Biochemist: An isoleucine sits in a loop just beyond a helix near the target's N-terminus, offering a greasy side chain to a nanobody. The target is an RNA-binding S4 domain-containing protein from a Rhodobiaceae bacterium.

Target sequence: MLTTTDALAETISAQRVDLWLWHARFAPTRTRASAFVREGRVRINKVKAKRASALVRIGDVITFASPRDVRVIRVEAISDRRLGAPAAAELYTEVGESIPQHN

Starting nanobody: QVQLQESGGGLVQAGGSLRLSCAASGRGFIIQAMAWFRQTPGKEREFVAAIYWVDSTTLYADSVKGRLTISRGNAKNTVSLQMNVLKPDDTAVYYCAALAVPGKKLSFYWGQGTQVTVSS

Predicted structure:
């Protein structure tokens, strides 16, 4: 039985990575998102996703390799639908671009 | 910010039914889960039911299982609580809660509450 709001937050549902990528606009279609995963372009918490149905949760780190760059992002939210660009940006935070400078 | 508005509370005879609704509104937020809690004077809020947004998985407190049903409403960002076979012990203020992400920070938001009174 849940007795606190913290317990509820700890049990937030997972989503298939292909759906999440499509919802967050990392791919133009669900089919392209699935293909990216099967082509070995996607890691979840440093582990290559073997299937498009691999699950992501809030707090997971996704590495997405494209021909132009490699993006490292943290999942901040999960949507039940594909969002427009401003809202989609709220689903994640870029991680690797915030490397502290040692000066 | 996320604002929550409950509706549907009231007075009902034991054995009767009520349907509570809650709508979430605001700017730039994404619902992760919605829930109902209830509180009687002198006691802490207790969990009643929750629904996770993405897969519609539901959870219930043991005391309400089989009698209360949580579901997503027809309108965007809404949740309903169908309350059947109500008992005097179900009398409480019912609070809607939402676990949501405005500004990339997962937080809980609470409604003002709606009174449910079950007379014997």

Structural biologist: That is target I12, with both chains numbered sequentially rather than by an antibody scheme. The structures and binding outcomes we discuss are all computed, not measured. Each variant is compared with the parent, meaning the best design so far.

Biochemist: What does V54S do in the nanobody's CDR2?

Structural biologist: Predicted affinity decreases. V54 rests against target I78, whereas serine only grazes S13, I78 and D80. Binder A50 also loses target L8. In this parent, giving up the hydrophobic contact apparently brings nothing in return.

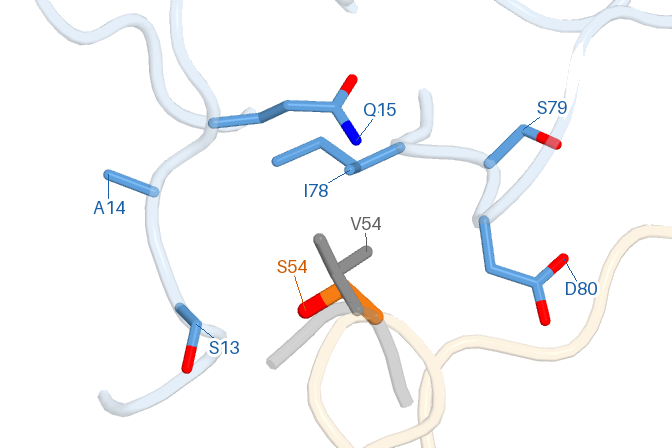
V54S near target S13, I78 and D80, with the old side chain gray, the new one orange and target residues blue. The close-ups each come from a single predicted structure, whose polar contacts are dashed; only those that persist from model to model count as bonds in the text.

Biochemist: How about L99I with L106V, both in CDR3?

Structural biologist: Predicted affinity decreases sharply, and the nanobody cannot be placed reliably. Both leucines lie against target I12, and L99 also meets A9. Side chains that branch next to the backbone may fit this patch poorly, though the two effects cannot be separated here.

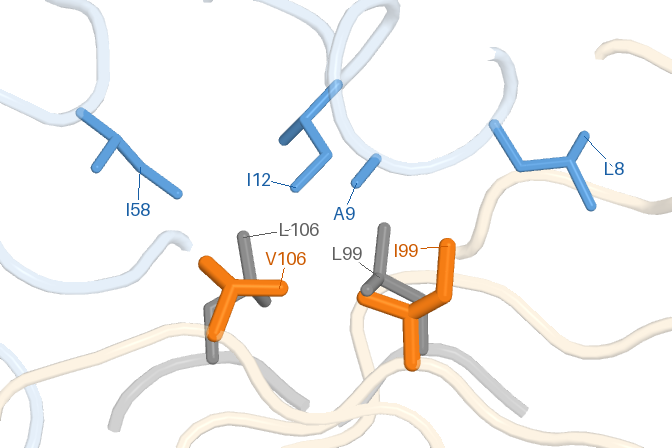
L99I and L106V with target L8, A9, I12 and I58.

Biochemist: And Y52N in CDR2, with L99I and F108I in CDR3?

Structural biologist: There is a large decrease in predicted affinity, with no trustworthy binding arrangement. In the parent, Y52 hydrogen-bonds to target T11 and leans on T11 and I12, while F108 covers T5 and L8. Together with L99, much of the grip on that helix changes at once, so no single mutation can be blamed.

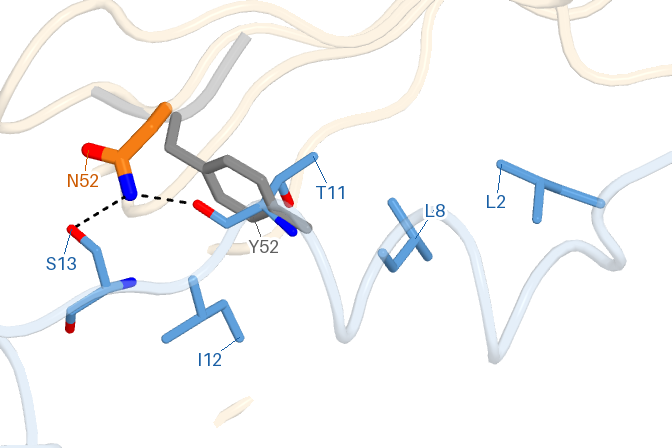
Y52N beside target L8, T11, I12 and S13.

Biochemist: What happens with F108D alone?

Structural biologist: Predicted affinity decreases steeply, and the docking becomes uncertain. Aspartate replaces the ring over target T5 and L8 with a small charged group. That probably removes hydrophobic packing and makes the spot costly to bury.

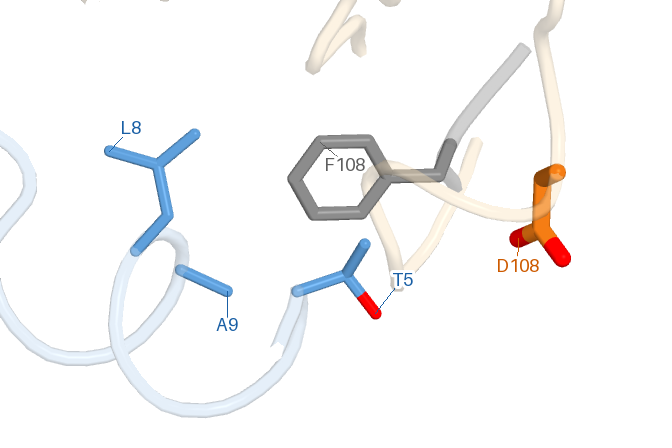
F108D laid onto the parent's pose, near target T5, L8 and A9.

Biochemist: What about V101A, also in CDR3?

Structural biologist: It decreases predicted affinity. Valine sits against target A77, but alanine only brushes E76 and A77. Nearby, binder K104 picks up target T93 while losing its packing against E76, E90 and Y92. Valine's bulk may help seat this stretch of the loop.

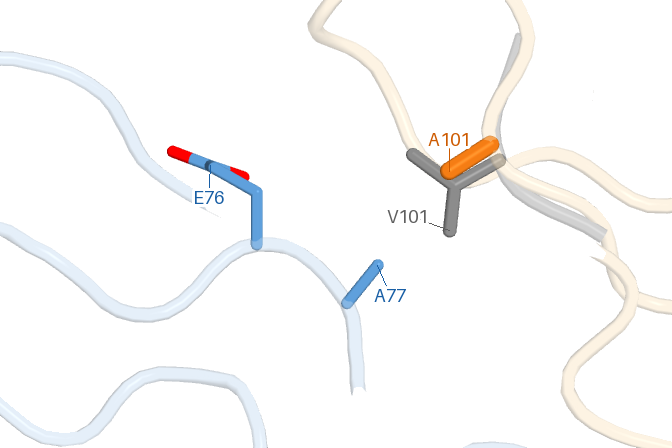
V101A next to target E76 and A77.

Biochemist: Suppose I30L in CDR1 is paired with L59M in CDR2.

Structural biologist: Predicted affinity decreases. I30 nestles against target A77 and L91, while leucine merely skims those residues and L83. L59 has no consistent partner, and methionine gains only glancing contact with target L8 and T11. Binder L106 also loses target I12. Looser packing is a plausible cause, but either mutation could be responsible.

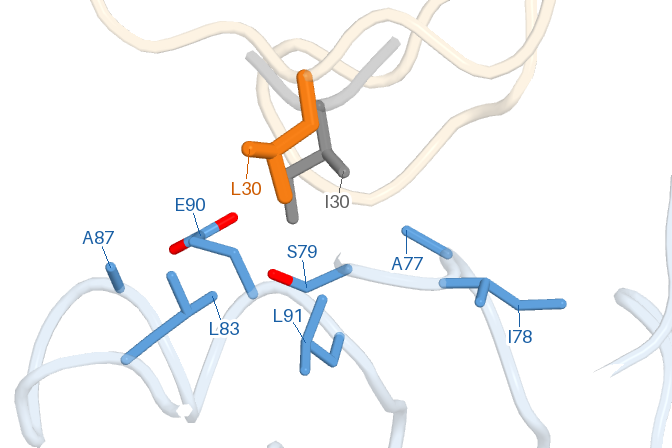
I30L among target A77, L83, E90 and L91.

Biochemist: How does Y52L fare alongside K105P and S107E in CDR3?

Structural biologist: Predicted affinity decreases greatly, and no dependable complex emerges. Leucine cannot make Y52's hydrogen bond to target T11. Neither K105 nor S107 regularly touches the target, but proline restricts the backbone and glutamate adds charge, so they might disturb CDR3. Their shares of the effect are unknown.

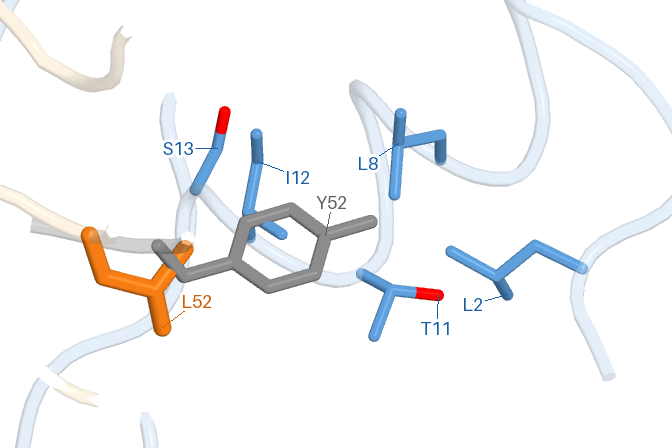
Y52L beside target L8, T11, I12 and S13.

Biochemist: And L59D by itself?

Structural biologist: The result is a decrease in predicted affinity. Neither side chain keeps contact with the target, so local contacts do not explain it. The losses appear elsewhere: binder I30 leaves target A77, A50 leaves L8, and K104 leaves E76.

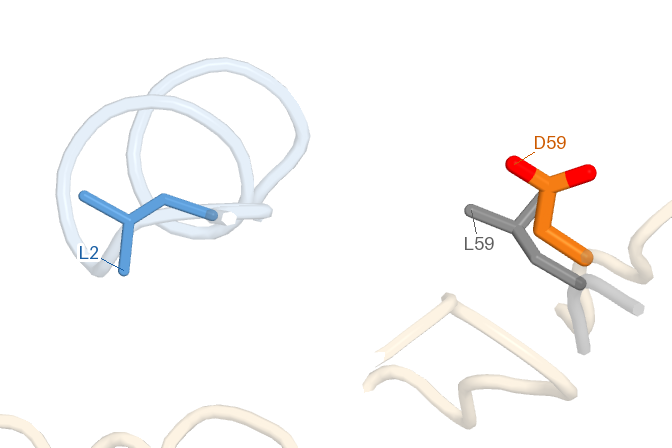
L59D with target L2.

Biochemist: What does Q32Y do in CDR1?

Structural biologist: Predicted affinity decreases markedly, leaving the binding position unresolved. Q32 fits among target I12, I58 and A77 and hydrogen-bonds to the backbone of I78. Glutamine combines a slim stem with a polar tip, and a rigid ring probably cannot reproduce that fit.

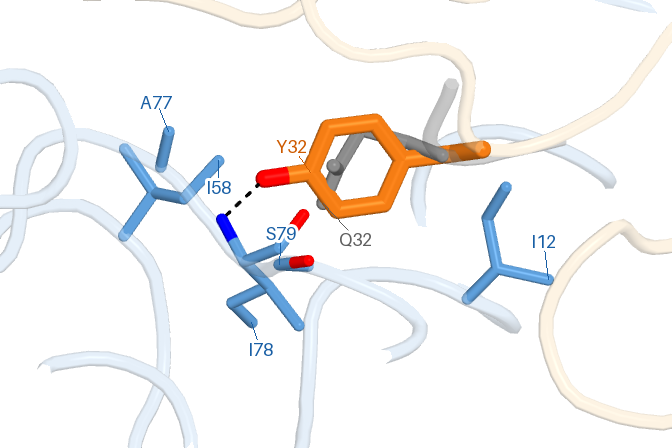
Q32Y among target I12, I58, A77 and I78.

Biochemist: What about Q32N together with V101H and G103E in CDR3?

Structural biologist: Predicted affinity decreases by a wide margin, without a convincing placement. Asparagine keeps the amide but may fall short of the target's I78 backbone. Histidine could crowd target A77, where V101 rests, and glutamate brings negative charge near target E90, which G103 grazes. Any of these could contribute.

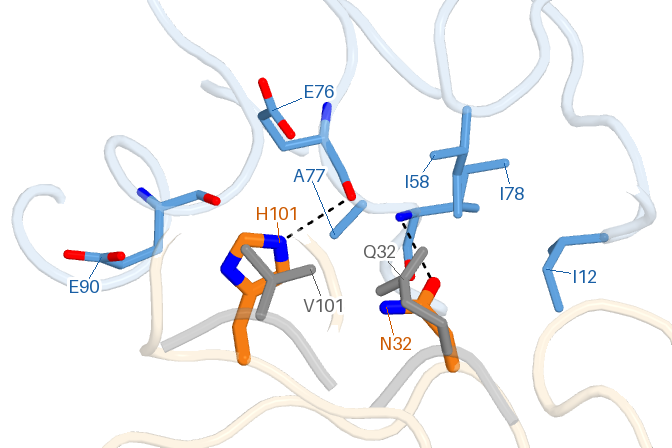
Q32N and V101H near target I12, I58, A77, I78 and E90.

Biochemist: Take G28N and A33L in CDR1, with S56N in CDR2.

Structural biologist: Predicted affinity increases, and this variant becomes the parent. None of the original residues holds a lasting contact, but N28 now meets target P86 and L33 reaches L8, while N56 stays free. Binder I30 trades target A77 for L83, V101 gains E90, and G103's backbone hydrogen-bonds to E90. Binder A50 and L99 lose target L8 and I12, respectively. The added reach may outweigh those losses, although the credit belongs to the set.

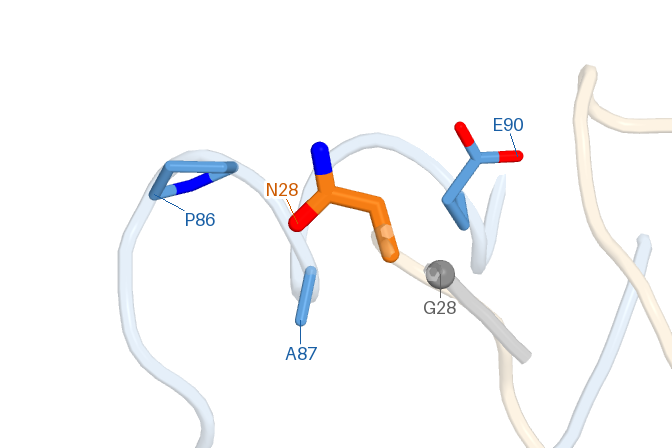
G28N near target P86, A87 and E90.

Biochemist: On that parent, what does L99I do alone?

Structural biologist: Predicted affinity decreases. Leucine here contacts target A9, and isoleucine extends that to L8 and I12. Binder I30 regains target A77, and K104 bonds to A89's backbone. However, binder Y52 loses a hydrogen bond to target L8's backbone, V101 loses E90, and L106 loses I58. Isoleucine's shape seems to gain local contact at its neighbors' expense.

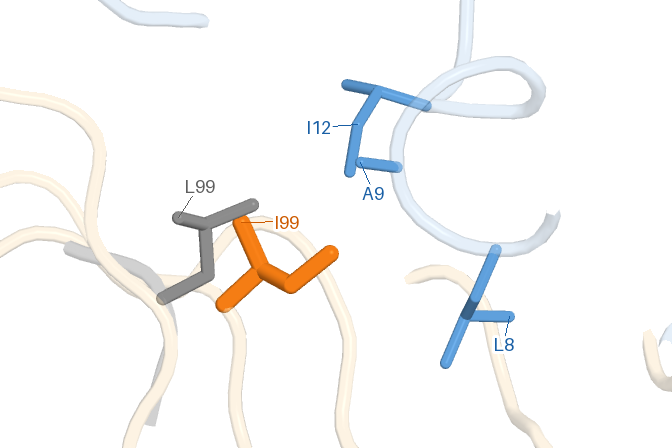
L99I against target L8, A9 and I12.

Biochemist: And P102F in CDR3?

Structural biologist: It increases predicted affinity and is carried forward. Both proline and phenylalanine only skim target E90, so the ring's own contacts do not explain the gain. Elsewhere, binder framework residues F37 and F47 meet target T4, and K104 hydrogen-bonds to the backbone of A89. Removing proline's constraint may let the loop settle differently.

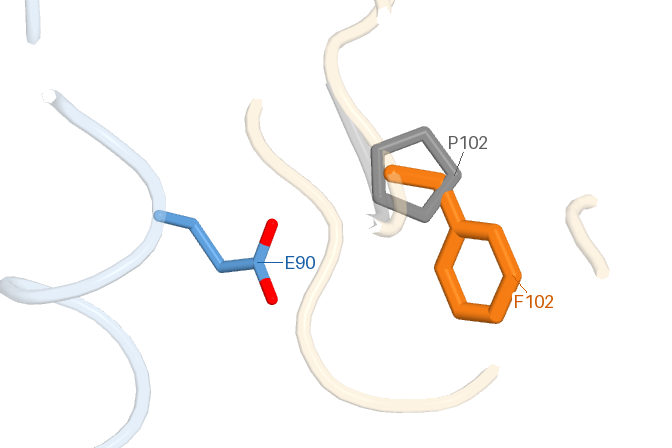
P102F beside target E90.

Biochemist: What comes of A35G in CDR1, with A50G and Y52F in CDR2?

Structural biologist: A decrease in predicted affinity. Both alanines lightly touch target L8, and the glycines lose even that. Phenylalanine keeps the packing against target T11 and I12 but lacks the hydroxyl that bonds to T11 and L8's backbone. Binder L33 loses target L8, and F37 and F47 lose T4, although F37 gains T5, K104 gains Y92 and L106 gains I12. The missing hydrogen bonds may matter, but so may the glycines.

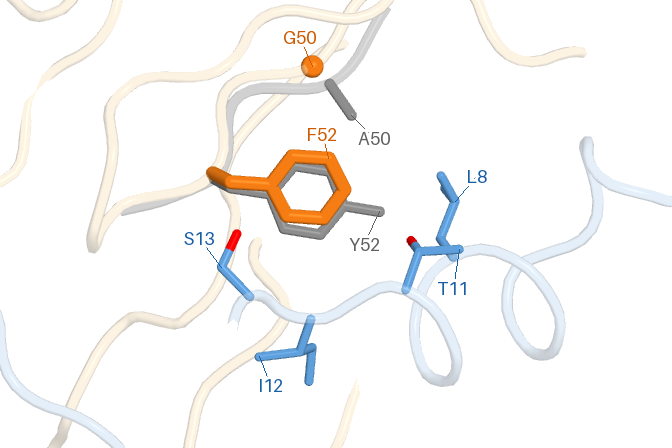
Y52F and A50G near target L8, T11, I12 and S13.

Biochemist: How about Q32F with A35F?

Structural biologist: Predicted affinity decreases dramatically, and the complex has no credible arrangement. Phenylalanine cannot supply Q32's hydrogen bond to the target's I78 backbone, and another ring at binder position 35 may crowd target L8 or the nanobody itself. This agrees with Q32Y without isolating either mutation.

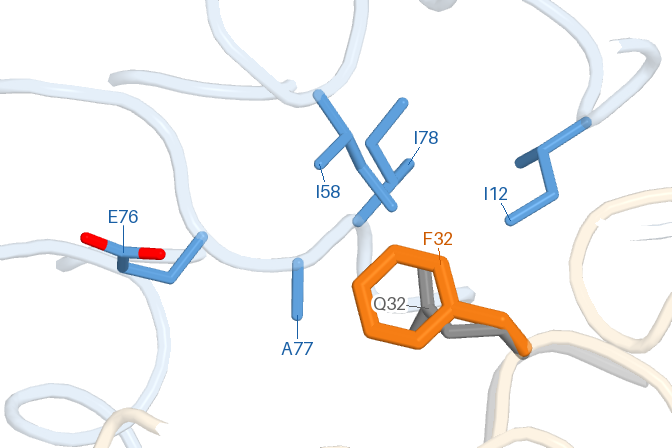
Q32F laid onto the parent's pose, among target I12, I58, A77 and I78.

Biochemist: And L33G, L99F and K104D together?

Structural biologist: They bring a large decrease in predicted affinity, with the docking left in doubt. Glycine removes L33's reach to target L8, and phenylalanine may be too bulky beside A9. K104 hydrogen-bonds to the target backbone at A89 and Y92. Aspartate cannot donate those bonds and could be repelled by target E76 and E90. The causes remain entangled.

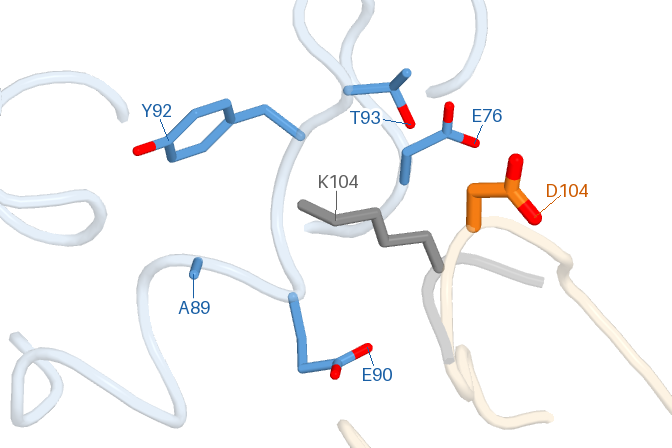
K104D laid onto the parent's pose, near target E76, A89, E90 and Y92.

Biochemist: What happens when Y52N is combined with V54S?

Structural biologist: Predicted affinity increases, and both are kept. Y52 bonds to target T11 and L8's backbone, whereas asparagine bonds to the backbones of T11 and S13 and to S13's side chain, while lying against I12 and S13. Binder T57 also bonds to target S13, and K104 gains Y92. In exchange, S54 gives up firm contact with target I78, L33 loses L8, and V101 loses E90. The polar network around S13 probably compensates. Both mutations appear in earlier variants with lower predicted affinity, so context seems to matter, and neither is tested alone on this parent.

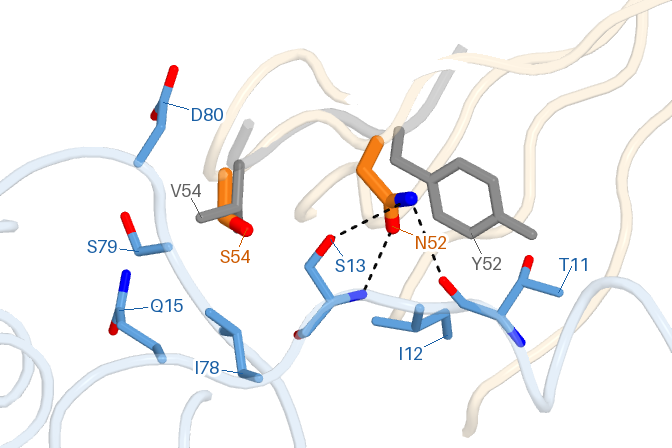
Y52N and V54S near target T11, I12, S13, I78 and D80.

Biochemist: Which design is best overall?

Structural biologist: That one, carrying G28N, A33L, Y52N, V54S, S56N and P102F. Its predicted affinity is far above the starting nanobody's, and its interface is modelled with confidence.

Final sequence: QVQLQESGGGLVQAGGSLRLSCAASGRNFIIQLMAWFRQTPGKEREFVAAINWSDNTTLYADSVKGRLTISRGNAKNTVSLQMNVLKPDDTAVYYCAALAVFGKKLSFYWGQGTQVTVSS

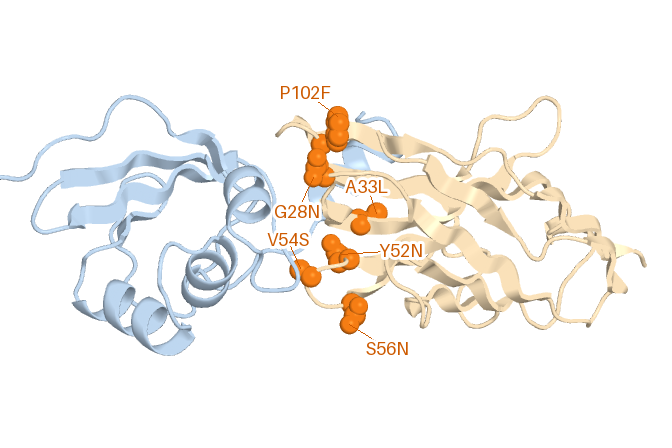
The final complex, with the target pale blue, the binder pale orange and side chains that differ from the start as orange spheres.

Biochemist: So what does this target want from a binder?

Structural biologist: The predictions favor hydrophobic cover for its N-terminal helix and I12. Binder F108 lies over T5 and L8, helped at L8 by F37 and F47, while L99 and L106 meet I12. Around target A77, they favor the branched side chains of binder I30 and V101.

They also favor well-placed polar groups. Binder Q32 reaches the target's I78 backbone, and N52, D55 and T57 hydrogen-bond to S13. Binder K104 reaches the backbone of target A89 and Y92, and R72 forms a salt bridge with target D80, although neither is mutated alone. Binder K76 remains near the like-charged target R81, an untested possible liability.

The predictions argue against a ring at binder position 32, aspartate at 108 or 59, isoleucine at 99 and alanine at 101. Serine at 54 is favored only in the variant that also has asparagine at 52.